# Side-chain replacements in a minibinder against a Fusobacterium excisionase family protein

The site posed a problem of mixed chemistry: positively charged lysines lay among exposed hydrophobic and aromatic side chains, across helices, strands and loops. It belonged to an excisionase family DNA binding domain-containing protein from Fusobacterium, and the starting design was a 90-residue minibinder. All structures and binding effects described here were inferred by computation, not observed in experiments.

Target sequence: MLEKYPDILKVPEISQILRIGIQKVYKLLKSGEIKNKKIGNLYFISKEDLIKYIRGNKTKNSSSLSIKEKRDESKI

Starting binder: SSSDEDISIVGDMIEQLKEELLEKLGSKRRVKRMMRRAARAFERGDEKALRRIARGMPAANLFDDIINFARDNGLFKEAAKFARKAIKKL

The two are predicted to dock like this:
Amino acid sequence: MLEKYPDILKVPEISQILRIGIQKVYKLLKSGEIKNKKIGNLYFISKEDLIKYIRGNKTKNSSSLSIKEKRDESKI
Amino acid sequence: SSSDEDISIVGDMIEQLKEELLEKLGSKRRVKRMMRRAARAFERGDEKALRRIARGMPAANLFDDIINFARDNGLFKEAAKFARKAIKKL
């Protein structure tokens, strides 16, 4: 759960939460796929906006075949 | 293009490293020293030195990510430039 994280997240925290490379986080932020605020060179992301991305990404990638295949591979 | 985006990304990553080091070390002088070591190692393309610096750094995971990204995209010289710029802002 995200309860242990502050309400406003920084890039390393996003990378940790999503378990993706930090360069992928920057690409998602620059594309606007994760709603964010950039102040100077630093990005700030609300928990709400991260959750929206996670839920939207699940829906987008939730073709039953894709999700089922991933779960089966991780169990095996 | 994607190359310009990657240059921008490494710049943003270096600034994030500076902020994390400031938070964890609490000393501008210590941050400057560490960033200068990193900048010289990036300039030389010396990955072995960079990994050694990372092991002695409180933001080791972030620095390793920067090394990986810069190596994979041929951006060590750009990383050195951004590290020197970040020092100048301290």

In the starting model, binder helix 1 ran from target Lys30 and Tyr26, past Asn41 and Leu42, to Lys10. Helix 4 met target Ile22 and Gln23. Each round made one replacement in the reference, meaning the best design up to that point.

## Round 1: D65S

The D65S variant was predicted to bind more tightly than the starting design, and became the reference. On binder helix 4, Ser65 rested against target Ile22 as Asp65 had, and binder Leu62 now joined it there. A smaller, uncharged side chain may have let the helix settle better against this hydrophobic residue.

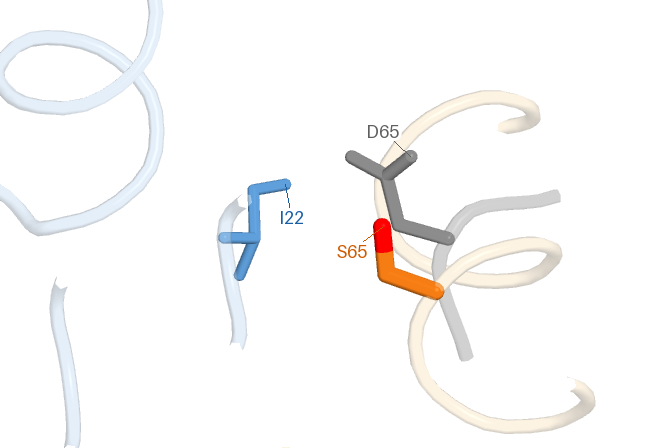
D65S beside target Ile22, with the old side chain in gray, the new one in orange and the target in blue. Throughout, dashed lines are the polar contacts of just the one model drawn; the discussion ignores those that don't recur across predictions.

## Round 2: S8D

With S8D, predicted binding improved on the reference, and the replacement was kept. Ser8 on binder helix 1 had hydrogen-bonded to target Lys30. Asp8 formed a salt bridge with that lysine, while binder Asp12 lost its own bridge to it. Giving the lysine a separate acidic partner apparently outweighed that loss.

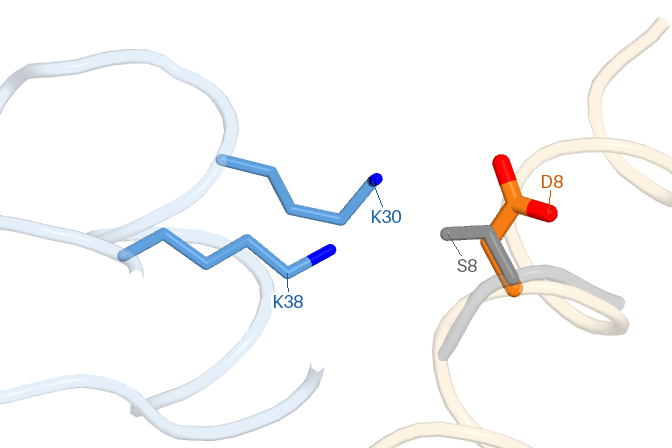
S8D with target Lys30 and Lys38.

## Round 3: E5Q

Computed binding by the E5Q variant trailed far behind that of the reference. Glu5, near the start of binder helix 1, had lain against target Lys30; with Gln5, the binder could not be placed reliably. Glutamine is similar in size but neutral, which suggested that negative charge mattered here even without a salt bridge.

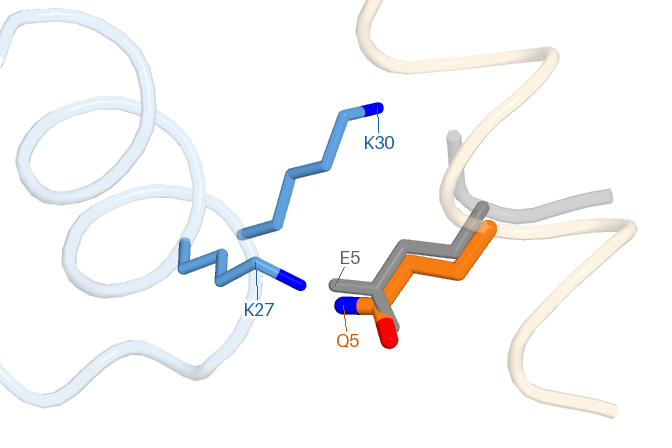
E5Q with target Lys27 and Lys30.

## Round 4: E19D

E19D was expected to make a much poorer binder than the reference. Glu19 on binder helix 1 had leaned on target Leu42, and the variant gave no dependable bound arrangement. Aspartate is one methylene shorter, so it probably offered the leucine less hydrocarbon surface.

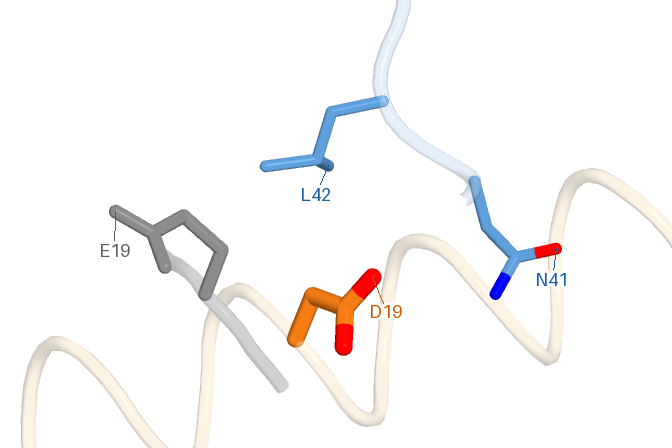
E19D with target Asn41 and Leu42.

## Round 5: L62W

In predicted binding, L62W was a large step backward from the reference. Leu62 on binder helix 4 had touched target Ile22, whereas Trp62 also reached target Val11, Pro12 and Tyr26. Binder Met13 gained contact with target Ile22, and binder Asp12 regained its bridge to target Lys30.

However, binder Glu5 left target Lys30, and target Lys27 lost both a salt bridge from binder Asp6 and contact with binder Ile9. The bulky indole may have won its contacts by unseating the start of helix 1.

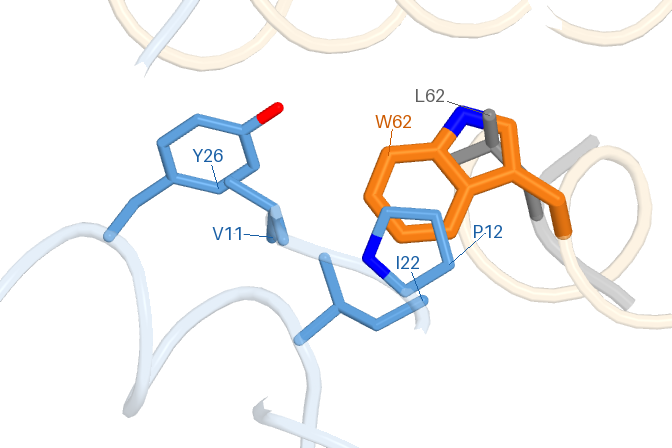
L62W with target Val11, Pro12, Ile22 and Tyr26.

## Round 6: D12L

Binding was computed for D12L, which hurt it badly relative to the reference. Asp12 on binder helix 1 had nestled against target Tyr26, Asn41 and Tyr43, with a salt bridge to Lys38 and a hydrogen bond to Asn41. No trustworthy complex emerged with Leu12, plausibly because its side chain could supply neither polar interaction.

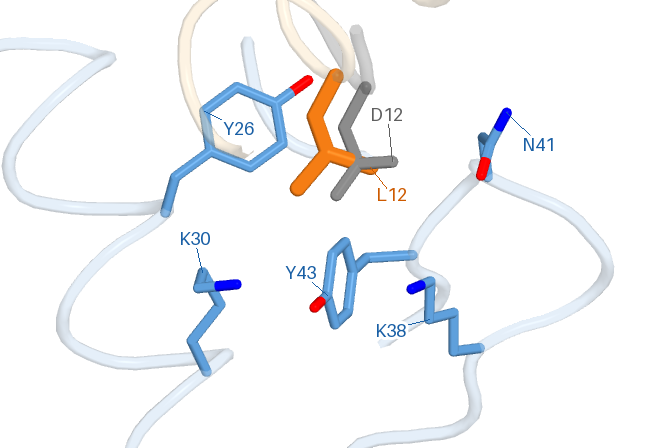
D12L with target Tyr26, Lys30, Lys38, Asn41 and Tyr43.

## Round 7: E20L

The E20L variant was predicted to bind far less tightly than the reference. Glu20 on binder helix 1 had formed a salt bridge with target Lys10, but Leu20 found no lasting partner. Binder Glu23 also lost its bridge to that lysine. A new hydrogen bond from binder Asp12 to target Tyr43 apparently could not make up for the lost charge pairing.

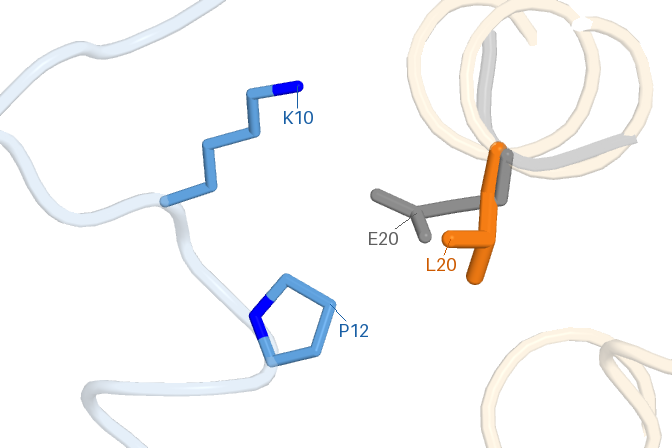
E20L with target Lys10 and Pro12.

## Round 8: E19R

With E19R, modelled binding deteriorated sharply from the reference. Binder Glu19 had contacted target Leu42, while the arginine variant had no well-defined placement. Arginine has ample length, so its bulkier, positive tip, facing a lysine-rich target, was the likelier difficulty.

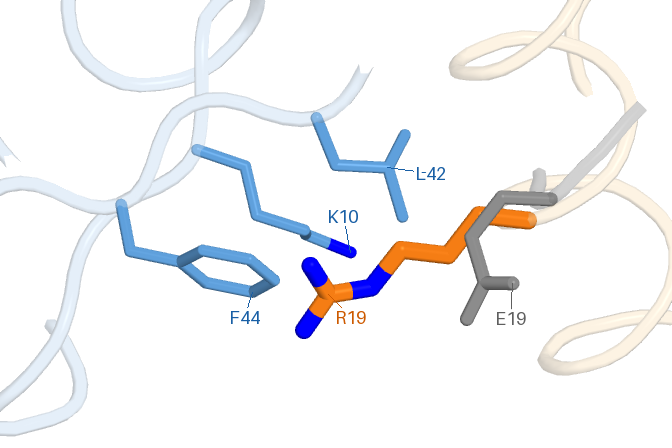
E19R with target Lys10, Leu42 and Phe44.

## Round 9: E23D

Predicted binding by the E23D variant resembled that of the reference, which stayed in place. On binder helix 1, Asp23 preserved the salt bridge that Glu23 had made with target Lys10. The flexible lysine could presumably accommodate a shorter acid.

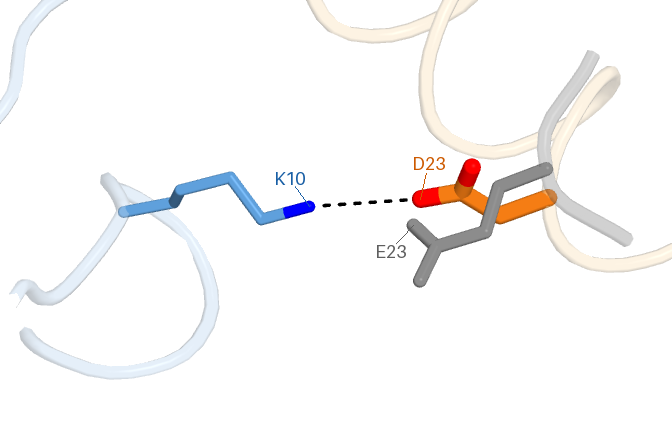
E23D with target Lys10.

## Round 10: E19M

E19M gave a binder expected to be on par with the reference, and was not carried forward. Binder Met19 lay against target Leu42 just as Glu19 had. Together with the aspartate and arginine results, this suggested that the position needed reach without positive charge, and that the acid itself was dispensable.

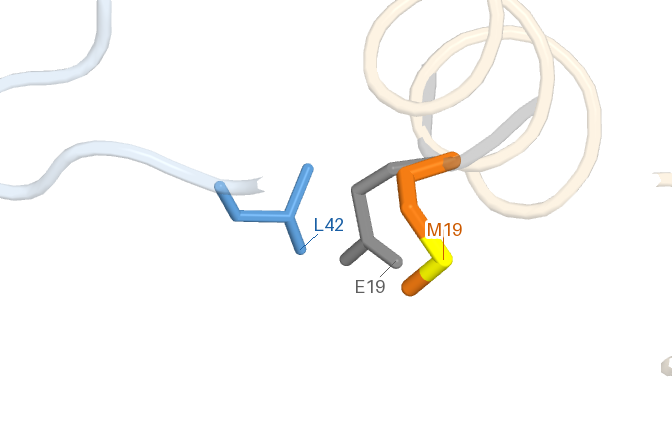
E19M with target Leu42.

## Round 11: E23K

In computed binding, E23K was a major setback relative to the reference. Binder Glu23 had paired with target Lys10, whereas Lys23 made no persistent target contact. Binder Glu20 picked up contact with target Pro12, but the charge reversal removed a salt bridge and probably added repulsion.

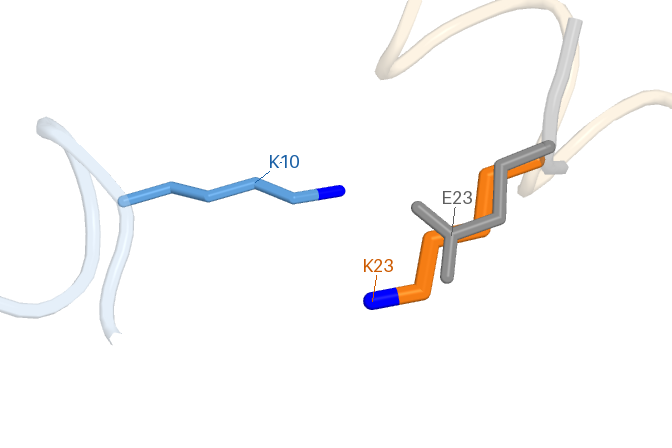
E23K with target Lys10.

## Round 12: E15R

Binding was modelled for E15R, which left it far weaker than that of the reference. Glu15 on binder helix 1 had rested on Asn41 in a target loop. With Arg15, the binder's position became uncertain, so a poor fit of the large cation against this basic target remained only a possible explanation.

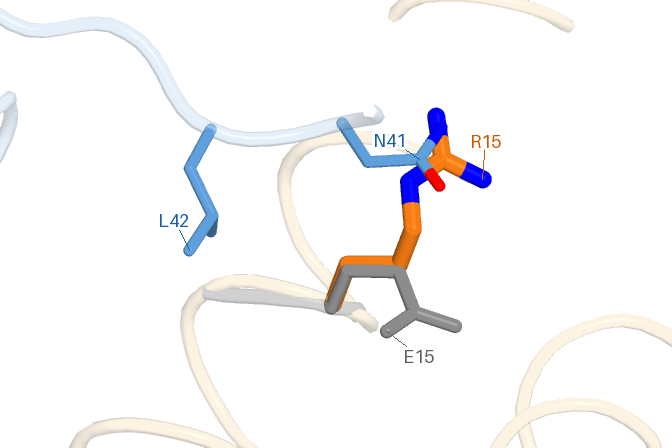
E15R with target Asn41 and Leu42, the variant laid onto the earlier design's pose.

## Round 13: E15D

The E15D variant was predicted to bind much less tightly than the reference. Binder Asp15 kept the contact that Glu15 had made with target Asn41 and added a hydrogen bond to it. Binder Asp12, however, lost both its hydrogen bond and its packing with that asparagine, and bridged to target Lys30, which binder Glu5 no longer touched. The new aspartate seemed to compete for a partner better left to binder Asp12.

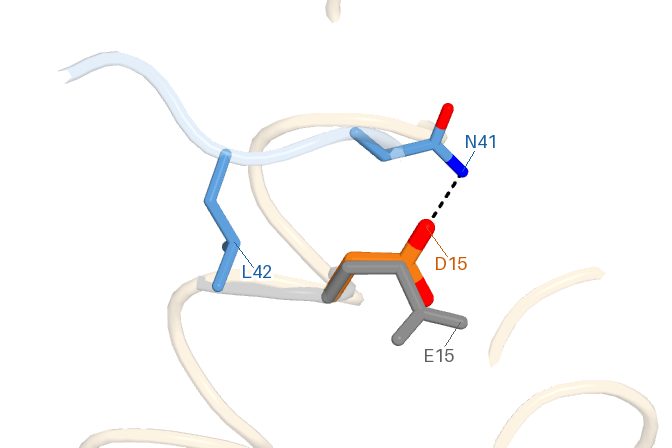
E15D with target Asn41 and Leu42.

## Round 14: D12R

With D12R, computed binding fell far below the reference. The binder adopted a different pose, in which Arg12 made none of Asp12's contacts around target Lys38 and Asn41. Instead it hydrogen-bonded to the backbone of target Ile8, touched target Ile8, Lys10 and Phe44, and bridged to target Glu13, with its positive charge close to that of Lys10. The original site probably could not accept a long cation in place of a short acid.

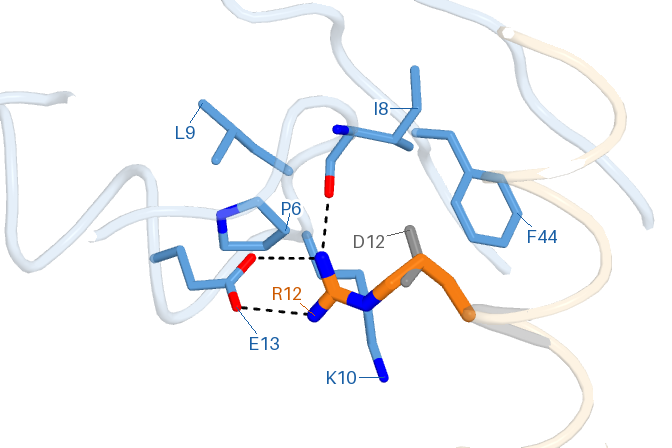
D12R with target Ile8, Lys10, Glu13 and Phe44 among the residues drawn, the old binder laid onto the new pose.

## Round 15: M13G

Modelled binding by the M13G variant lagged far behind that of the reference. Met13 on binder helix 1 had pressed against target Tyr26. The variant sat differently on the target, with Gly13 only grazing target Ile39 and Phe44. Glycine removed hydrophobic surface that had met the aromatic side chain, and may also have loosened the helix.

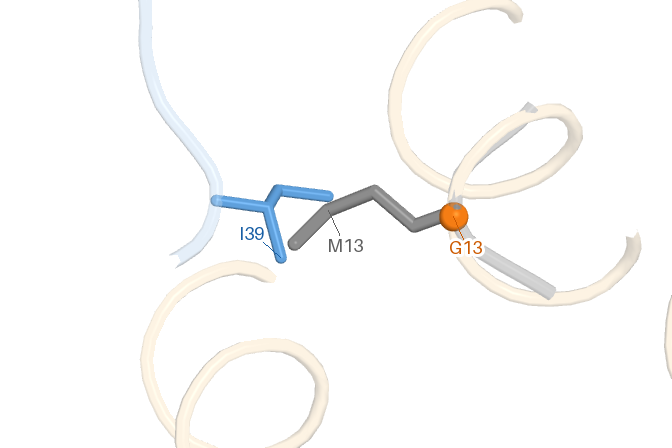
M13G with target Ile39, the old binder laid onto the new pose.

## Round 16: L62A

L62A was expected to yield a far poorer binder than the reference. Binder Leu62 had contacted target Ile22, and no convincing complex formed with Ala62. A methyl group was probably too short to maintain that contact. Since tryptophan had also fared badly, an intermediate size seemed to suit this position.

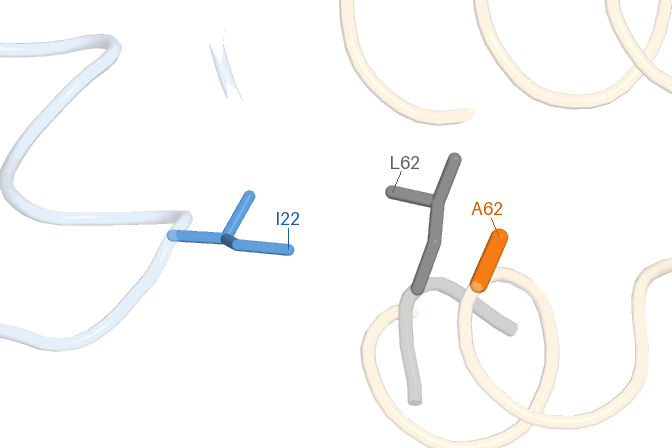
L62A with target Ile22.

## Round 17: E15V

In predicted binding, E15V was an improvement, and the variant became the reference. Binder Val15 retained Glu15's contact with target Asn41 and also met target Leu42. Unlike arginine or aspartate, valine offered a compact nonpolar surface, which plausibly suited the leucine without competing for the asparagine's hydrogen bonds.

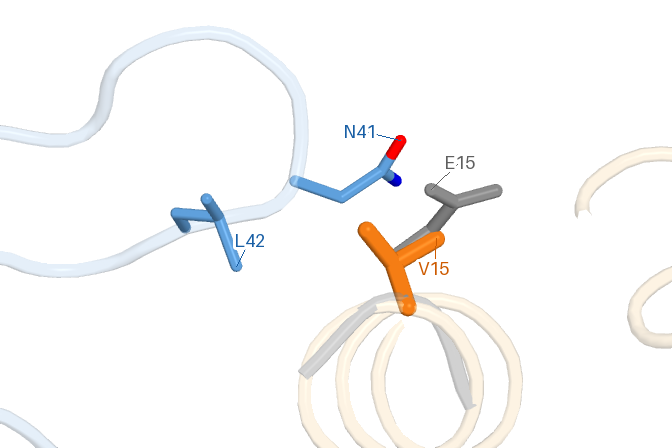
E15V with target Asn41 and Leu42.

## Round 18: K28R

The K28R variant was predicted to bind about as tightly as the reference, and was not kept. On binder helix 2, neither Lys28 nor Arg28 engaged the target consistently. Exchanging one cation for another outside the interface presumably changed little.

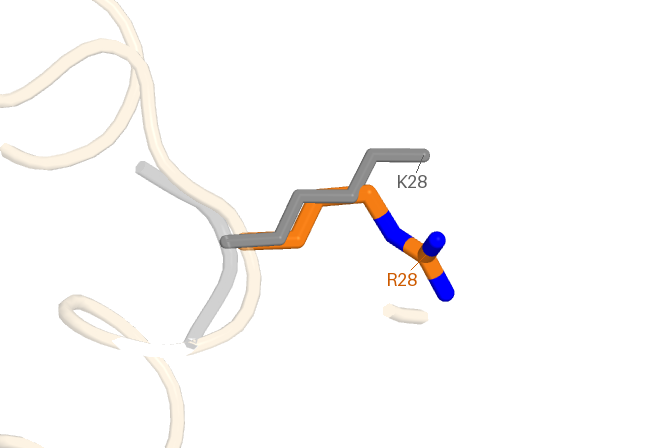
K28R, with no target residue near enough to be drawn.

## Round 19: D8N

With D8N, predicted binding deteriorated greatly from the reference. Binder Asp8 had formed a salt bridge with target Lys30, and the Asn8 variant could not be positioned with confidence. Asparagine keeps roughly the same shape without the charge, so this result, like the earlier gain over serine, pointed to the value of the carboxylate.

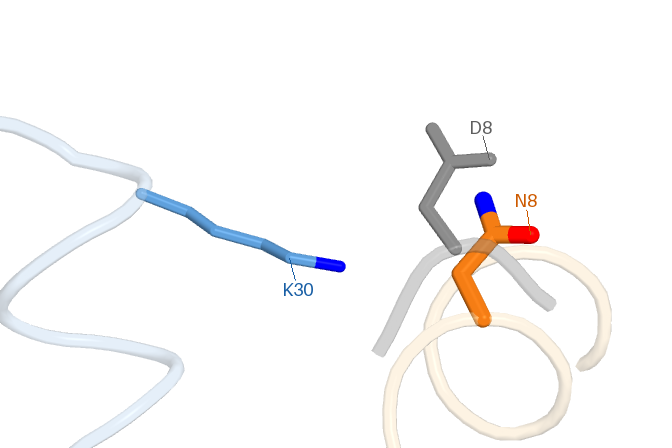
D8N with target Lys30.

## The final design

The best design was the reference from round 17, carrying D65S, S8D and E15V. Its modelled interface was confident, and it was predicted to bind far better than the start.

Final binder: SSSDEDIDIVGDMIVQLKEELLEKLGSKRRVKRMMRRAARAFERGDEKALRRIARGMPAANLFDSIINFARDNGLFKEAAKFARKAIKKL

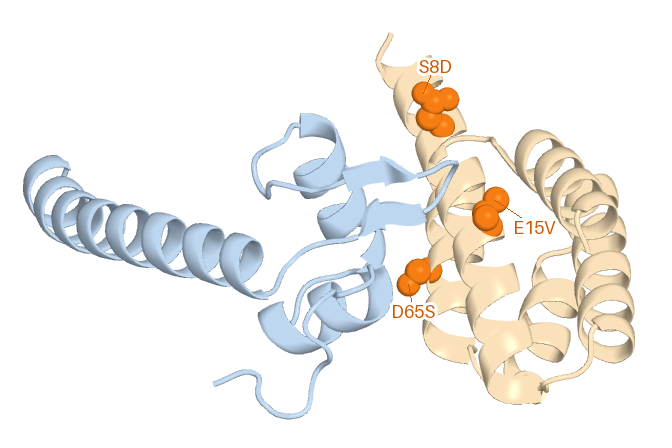
The whole final complex, with the target in pale blue, the binder in pale orange and the side chains that differ from the start as orange spheres.

## What this target wanted from a binder

The predictions favored acids along binder helix 1, facing the target's lysines: Glu5 and Asp8 at target Lys30, Asp12 at target Lys38 and Asn41, and Glu20 and either acid at position 23 at target Lys10.

Among these charges, they favored well-sized packing groups: binder Met13 on target Tyr26, a compact valine at 15 on target Asn41 and Leu42, and glutamate or methionine at 19 on that leucine. On helix 4, they preferred a medium-sized leucine at 62 and a small, neutral serine at 65, both against target Ile22. Binder Ile9, Gln16 and Phe69 also lined the interface, but were never varied.

The predictions argued against removing the charge at binder positions 5, 8, 12 or 20, placing cations at 12, 15, 19 or 23, shortening 15 or 19 to aspartate, stripping the side chain from 13, or making 62 much larger or smaller. They favored new contacts only where the rest of the interface stayed largely intact.